Engineer: What is the target?

Analyst: A DUF3846 domain-containing protein from Eubacteriales, possibly just one domain of it.

Engineer: Our binder is an 89-residue minibinder. Where does it sit?

Target: MKTIKITADNLLSVIDINLNDYREVQKALDCDFFESVKTEKMFRYFGEPMMIFVDESGLIKGLPVNAVGSVLYGTPEHGYPICGDIIFAVPVREYTEAPDDVEKMKAKMLKDFDFLMEVQE

Starting binder: DIEELIEEAYEDLAKLLDKVLEYREKDDKTDEELEELKSMIKEFAKKMAEFKPIFKEKSKDLDPETAKRIRNIYNYMMYVLALFYFEIQ

Co-folded model of the target and the binder:
Amino acid sequence: MKTIKITADNLLSVIDINLNDYREVQKALDCDFFESVKTEKMFRYFGEPMMIFVDESGLIKGLPVNAVGSVLYGTPEHGYPICGDIIFAVPVREYTEAPDDVEKMKAKMLKDFDFLMEVQE
Amino acid sequence: DIEELIEEAYEDLAKLLDKVLEYREKDDKTDEELEELKSMIKEFAKKMAEFKPIFKEKSKDLDPETAKRIRNIYNYMMYVLALFYFEIQ
């Protein structure tokens, strides 16, 4: 299944990953443990349920702030920045799905964050 | 010197923050003022993008801890810039 990864250096890529295999997510984030976060701000931005997978210890490890992730998450309202690389996912009851239209999602983010984001092939 | 470049960028970001805060507190905002602020933010982002390859090249000559700190500072400034850009819209 395909989704979007954004690095803390603001590099966007479309990745092929099994979002329901925690070992693939750990490898893609280069972490021991990851967490899922979602906010009403992200839902409003994407127009659909959306969450971010991120290293759960990123802040304590001193990983760099993810600018796109922190703005979409709504860090000022929630009290901590999103640190490290992020992967987008759609929560569906007990399962995780890929976004319905990755290319539309990519185009929206590249437009809205054009001043800082680059595409990584 | 890479540390001087980062300090100058940080000072420029702080000045830009002052302008964003002044705009946010205004009662009588105009579309022209908004577009001017957006242009200033994009100009700052363009300068930071020009510094990025310089930072990467110079970081090869630094110890890992110093290189990590510089990368973290750069990324934090980009976060603050993105926050300002979305705050004024």

Analyst: Its second and third helices cover a site spanning the target's Asp9, the stretch from Lys61 to Pro76, and the region around Phe115. Nothing here is measured in a lab: structures and outcomes alike are computed predictions.

Engineer: In the binder, methionine 78 to tryptophan with tyrosine 85 to asparagine: keep or toss?

Analyst: Either; predicted binding is about the same, so the parent stays. On the third helix, Trp78 retains the target's Leu116 and adds Phe115, which Asn85 still touches. The binder's Lys52 loses its hydrogen bond to target Asp9.

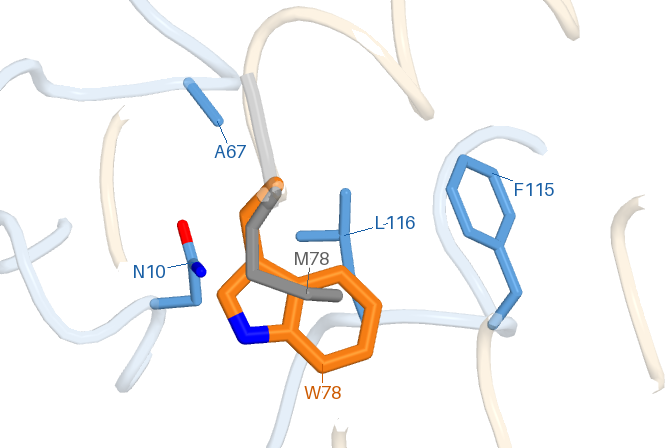
Methionine 78 to tryptophan, with the old side chain gray, the new one orange, and target Phe115 and Leu116 blue. Here and below, any dashes link polar atoms that lie close in one sampled model; the discussion ignores those that don't recur across predictions.

Engineer: What do asparagine 75 to alanine and tyrosine 85 to methionine do to affinity?

Analyst: They raise it in the prediction, making this the parent. Ala75 gives up hydrogen bonds to the target's Ala8 and Asp9 but stays against Pro64, while Met85 keeps Phe115. A small nonpolar side chain may suit the proline better, though neither swap is isolated.

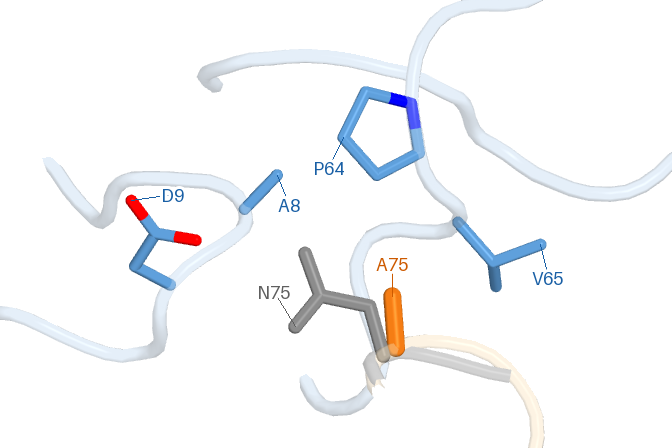
Asparagine 75 to alanine beside target Ala8, Asp9, Pro64 and Val65.

Engineer: Do alanine 49 to lysine and lysine 56 to arginine cost us anything?

Analyst: No, predicted binding holds, and the parent stands. Neither second-helix position had a steady contact. Lys49 now hydrogen-bonds to the target backbone at Phe115 and Met117, but the binder's Leu81 and Ala82 leave Phe115, perhaps cancelling the gain.

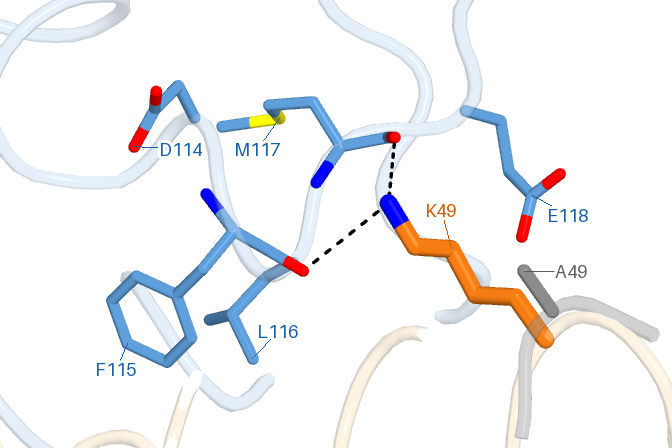
Alanine 49 to lysine beside target Asp114 through Glu118.

Engineer: Is proline 53 to arginine with leucine 83 to glutamine worth synthesizing for tighter binding?

Analyst: Probably not; modelled binding looks unchanged, so we leave it. Position 53 makes no steady contact either way. Gln83 keeps the target's Pro76 and lets go of Val71.

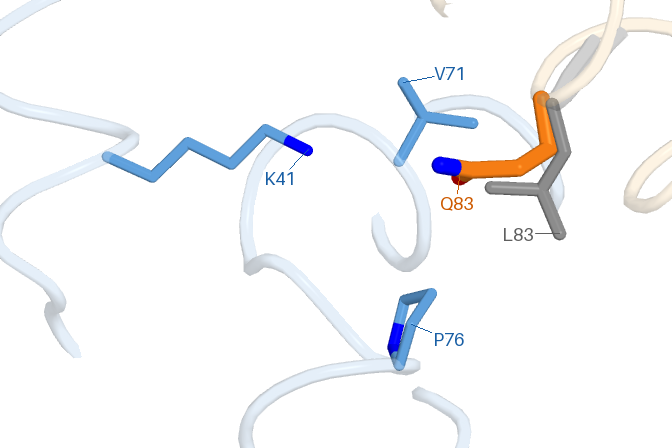
Leucine 83 to glutamine near target Val71 and Pro76.

Engineer: Can arginine 71 to serine with leucine 81 to arginine be regarded as beneficial?

Analyst: No, it is predicted to be detrimental and is dropped. Ser71 loses arginine's salt bridge to the target's Asp9 and its contact with Pro64. Arg81 only grazes target Phe115, where leucine nestled. Either loss could be responsible.

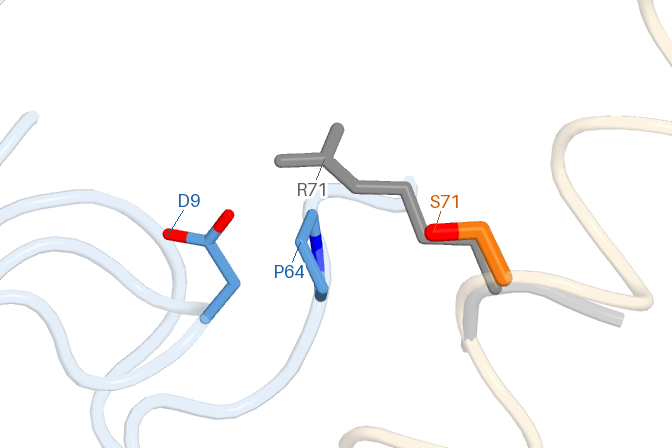
Arginine 71 to serine near target Asp9 and Pro64.

Engineer: Asparagine 72 to serine with methionine 85 to isoleucine: keep or toss?

Analyst: Toss; predicted binding worsens. Asn72 hydrogen-bonds to the backbone of target Gly62 and rests on Pro64, while the shorter serine scarcely reaches either. Ile85 retains target Phe115, so I suspect the serine.

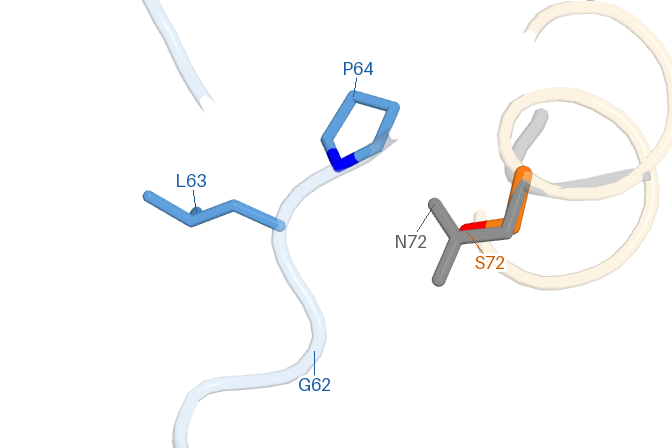
Asparagine 72 to serine beside target Gly62, Leu63 and Pro64.

Engineer: What do arginine 71 to tyrosine and tyrosine 79 to glutamate do to affinity?

Analyst: They lower it sharply in the model, so the parent stays. Tyr71 touches the target's Asp9 and Pro64 but cannot form a salt bridge. Tyr79 spans target Val65, Ala67, Ser70, Val71 and Thr75; glutamate loses the last two and puts a charge on a largely nonpolar patch, which is probably costly.

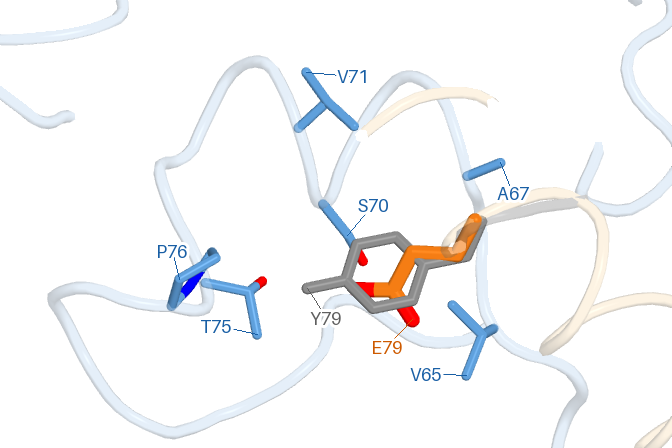
Tyrosine 79 to glutamate among target Val65, Ala67, Ser70, Val71 and Thr75.

Engineer: Do lysine 52 to methionine and phenylalanine 86 to methionine cost us anything?

Analyst: Yes, a great deal of predicted binding, so both go. The mutant has no reliable placement, leaving only the parent's contacts to read. Lys52 hydrogen-bonds to the backbone of target Asp9, which methionine's side chain cannot do, and Phe86 sits against target Tyr45, Val71 and Phe113.

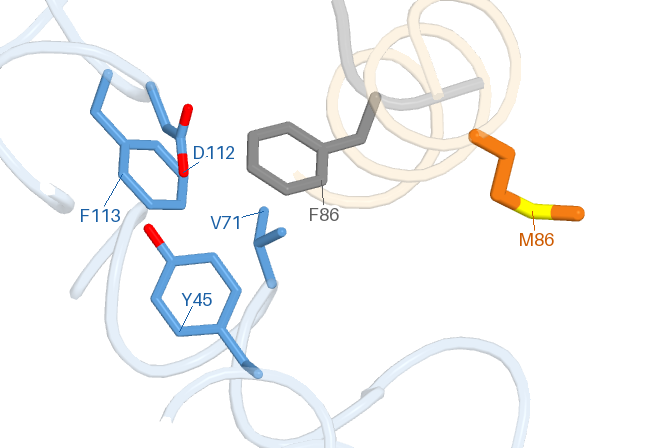
Phenylalanine 86 to methionine with target Tyr45, Val71 and Phe113.

Engineer: Is lysine 52 to phenylalanine with tyrosine 79 to histidine worth making?

Analyst: No, it is expected to bind far worse, and its position on the target is uncertain. Phe52 cannot supply the hydrogen bond to target Asp9, and the smaller, more polar histidine may cover the target's Val65 patch poorly.

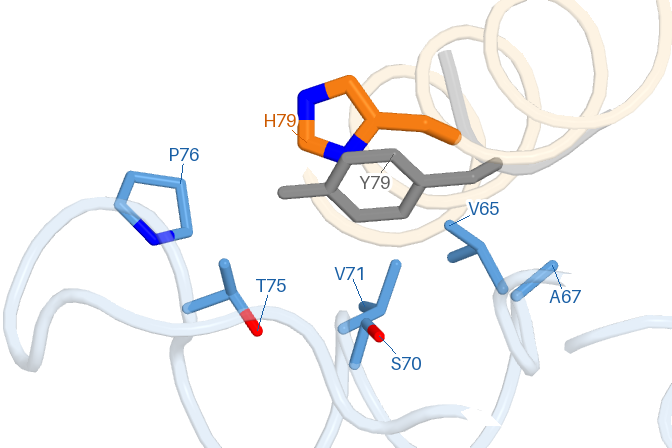
Tyrosine 79 to histidine, laid onto the parent's pose, near target Val65, Val71 and Thr75.

Engineer: Does lysine 68 to tyrosine with alanine 82 to lysine help engagement?

Analyst: No, it is strongly detrimental in the prediction, with no trustworthy pose, and is discarded. Lys68 hydrogen-bonds to the backbone of target Lys61, and Ala82 lies against target Phe115. A long, charged lysine may not fit there, though both swaps are suspects.

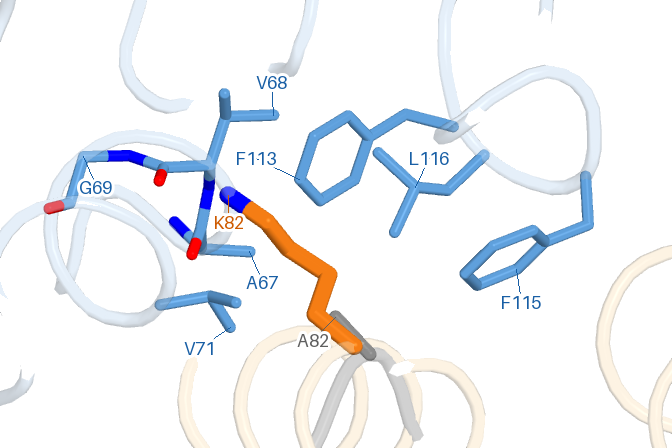
Alanine 82 to lysine, laid onto the parent's pose, near target Val71, Phe113 and Phe115.

Engineer: Lysine 42 to asparagine with leucine 83 to valine: keep or toss?

Analyst: Either; computed binding is essentially unaffected, and the parent remains. Lys42 only brushes the target's Asp114 and Phe115, so there is little to lose. Val83 withdraws from target Val71 and Pro76 without evident penalty.

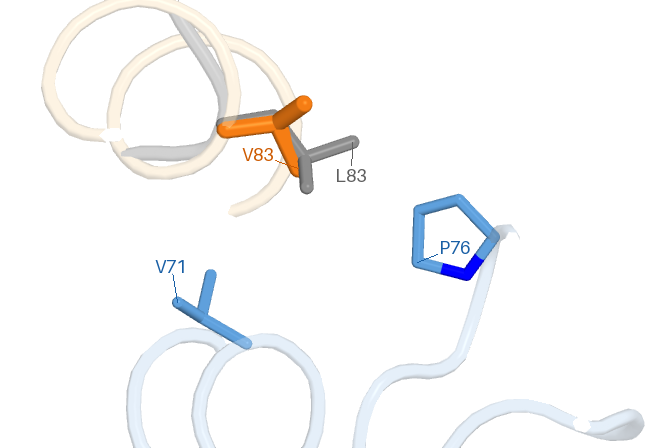
Leucine 83 to valine near target Val71 and Pro76.

Engineer: What do alanine 45 to phenylalanine and leucine 83 to methionine do to affinity?

Analyst: They lower predicted affinity, so neither stays. Met83 preserves leucine's contacts. On the second helix, Phe45 keeps the target's Phe115 and adds Leu116, but the binder's Met78, Leu81 and Ala82 lose their hold on that pair. The ring may be crowding them out.

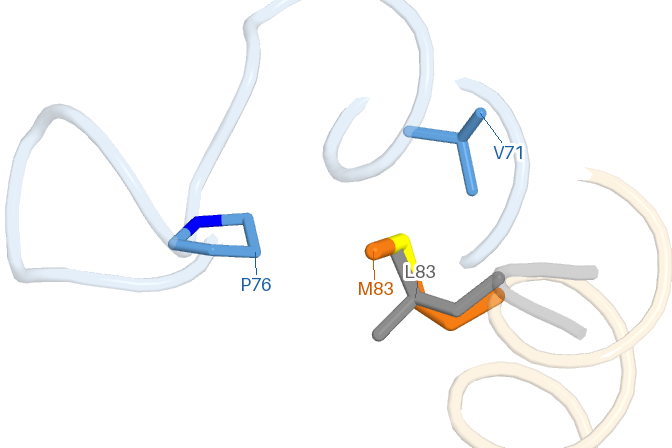
Leucine 83 to methionine beside target Val71 and Pro76.

Engineer: Do alanine 45 to glycine and alanine 49 to lysine cost us anything?

Analyst: No, they gain predicted binding, and this mutant becomes the parent. Gly45 hardly meets the target's Phe115. Lys49 hydrogen-bonds to the target backbone at Asp114 and Met117 and lies along Leu116 and Glu118. The binder's Lys52 gains salt bridges to target Asp9 and Glu118, while Arg71 disengages. Lys49 brought no gain in the earlier mutant, so glycine may give it room to settle.

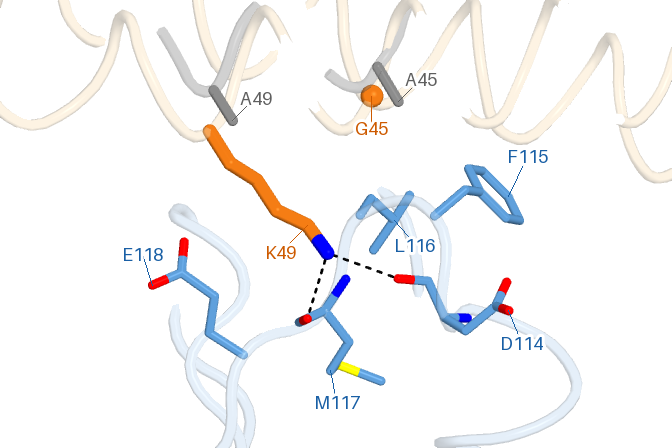
Alanine 49 to lysine and alanine 45 to glycine beside target Asp114 through Glu118.

Engineer: Is proline 53 to arginine with lysine 56 to arginine worth synthesizing?

Analyst: Probably not; predicted binding is level, so the parent stands. Arg53 gains a salt bridge to the target's Glu118, and Arg56 keeps lysine's bridge to Asp9. But the binder's Lys42 and Lys52 lose theirs to target Asp114 and Asp9, suggesting a mere trade.

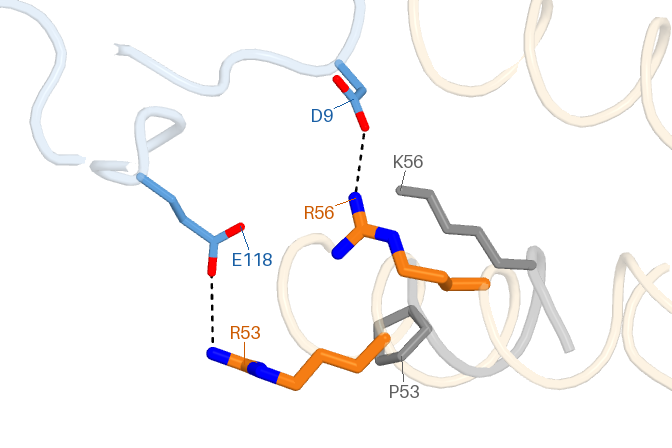
Lysine 56 to arginine and proline 53 to arginine near target Asp9 and Glu118.

Engineer: Can lysine 68 to histidine with tyrosine 79 to histidine be called beneficial?

Analyst: No, the model finds it detrimental, and it is set aside. His68 hydrogen-bonds to the target backbone at Gly62 instead of Lys61. His79, like glutamate before, misses target Val71 and Thr75, hinting that tyrosine's reach matters.

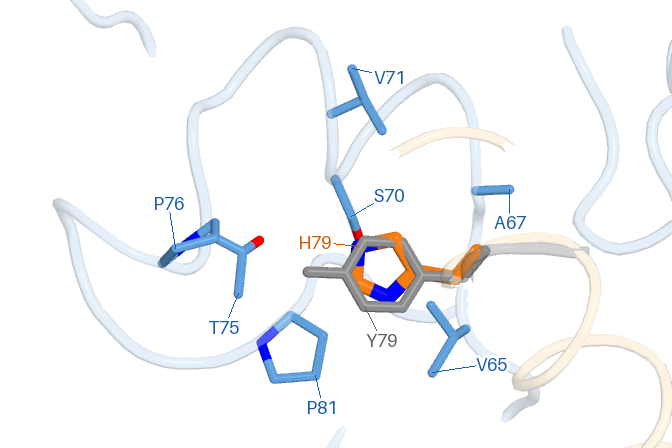
Tyrosine 79 to histidine among target Val65, Ala67, Ser70, Val71 and Thr75.

Engineer: Lysine 42 to histidine with leucine 83 to phenylalanine: keep or toss?

Analyst: Either; expected binding barely moves, so we retain the parent. His42 replaces a salt bridge to the target's Asp114 with a hydrogen bond and still touches Phe115. Phe83 meets target Pro76 as leucine does.

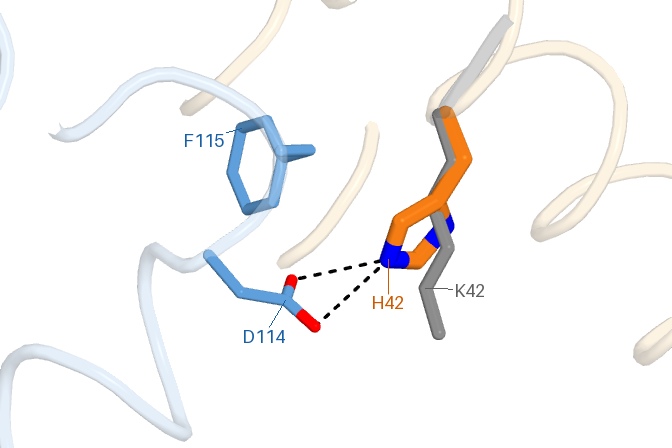
Lysine 42 to histidine beside target Asp114 and Phe115.

Engineer: Which design comes out best?

Analyst: The one carrying Gly45, Lys49, Ala75 and Met85. It has a confidently modelled interface and is predicted to bind far better than the start.

Final binder: DIEELIEEAYEDLAKLLDKVLEYREKDDKTDEELEELKSMIKEFGKKMKEFKPIFKEKSKDLDPETAKRIRNIYAYMMYVLALFMFEIQ

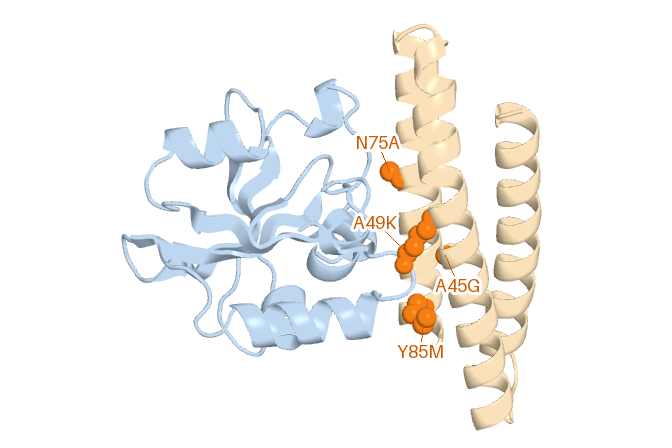
The final complex, target pale blue and binder pale orange, with side chains that differ from the start as orange spheres.

Engineer: So what does this target want?

Analyst: Every mutant pairs two swaps, so single positions are inferences. On the binder's third helix, the predictions favor Tyr79 across the target's Val65 patch, Phe86 against Val71 and Phe113, and small Ala75 beside Pro64. Nonpolar Leu81, Ala82 and Met85 surround target Phe115, while Lys68 and Asn72 hydrogen-bond to the backbone at Lys61 and Gly62.

On the second helix, they favor Gly45 paired with Lys49, which reaches the target backbone, and Lys52 facing the acidic Asp9 and Glu118. Binder positions 42, 53 and 83 look tolerant.

They disfavor bulk at binder position 45, positive charge at 81 or 82, shorter polar replacements at 72 or 79, and a nonpolar residue at 52.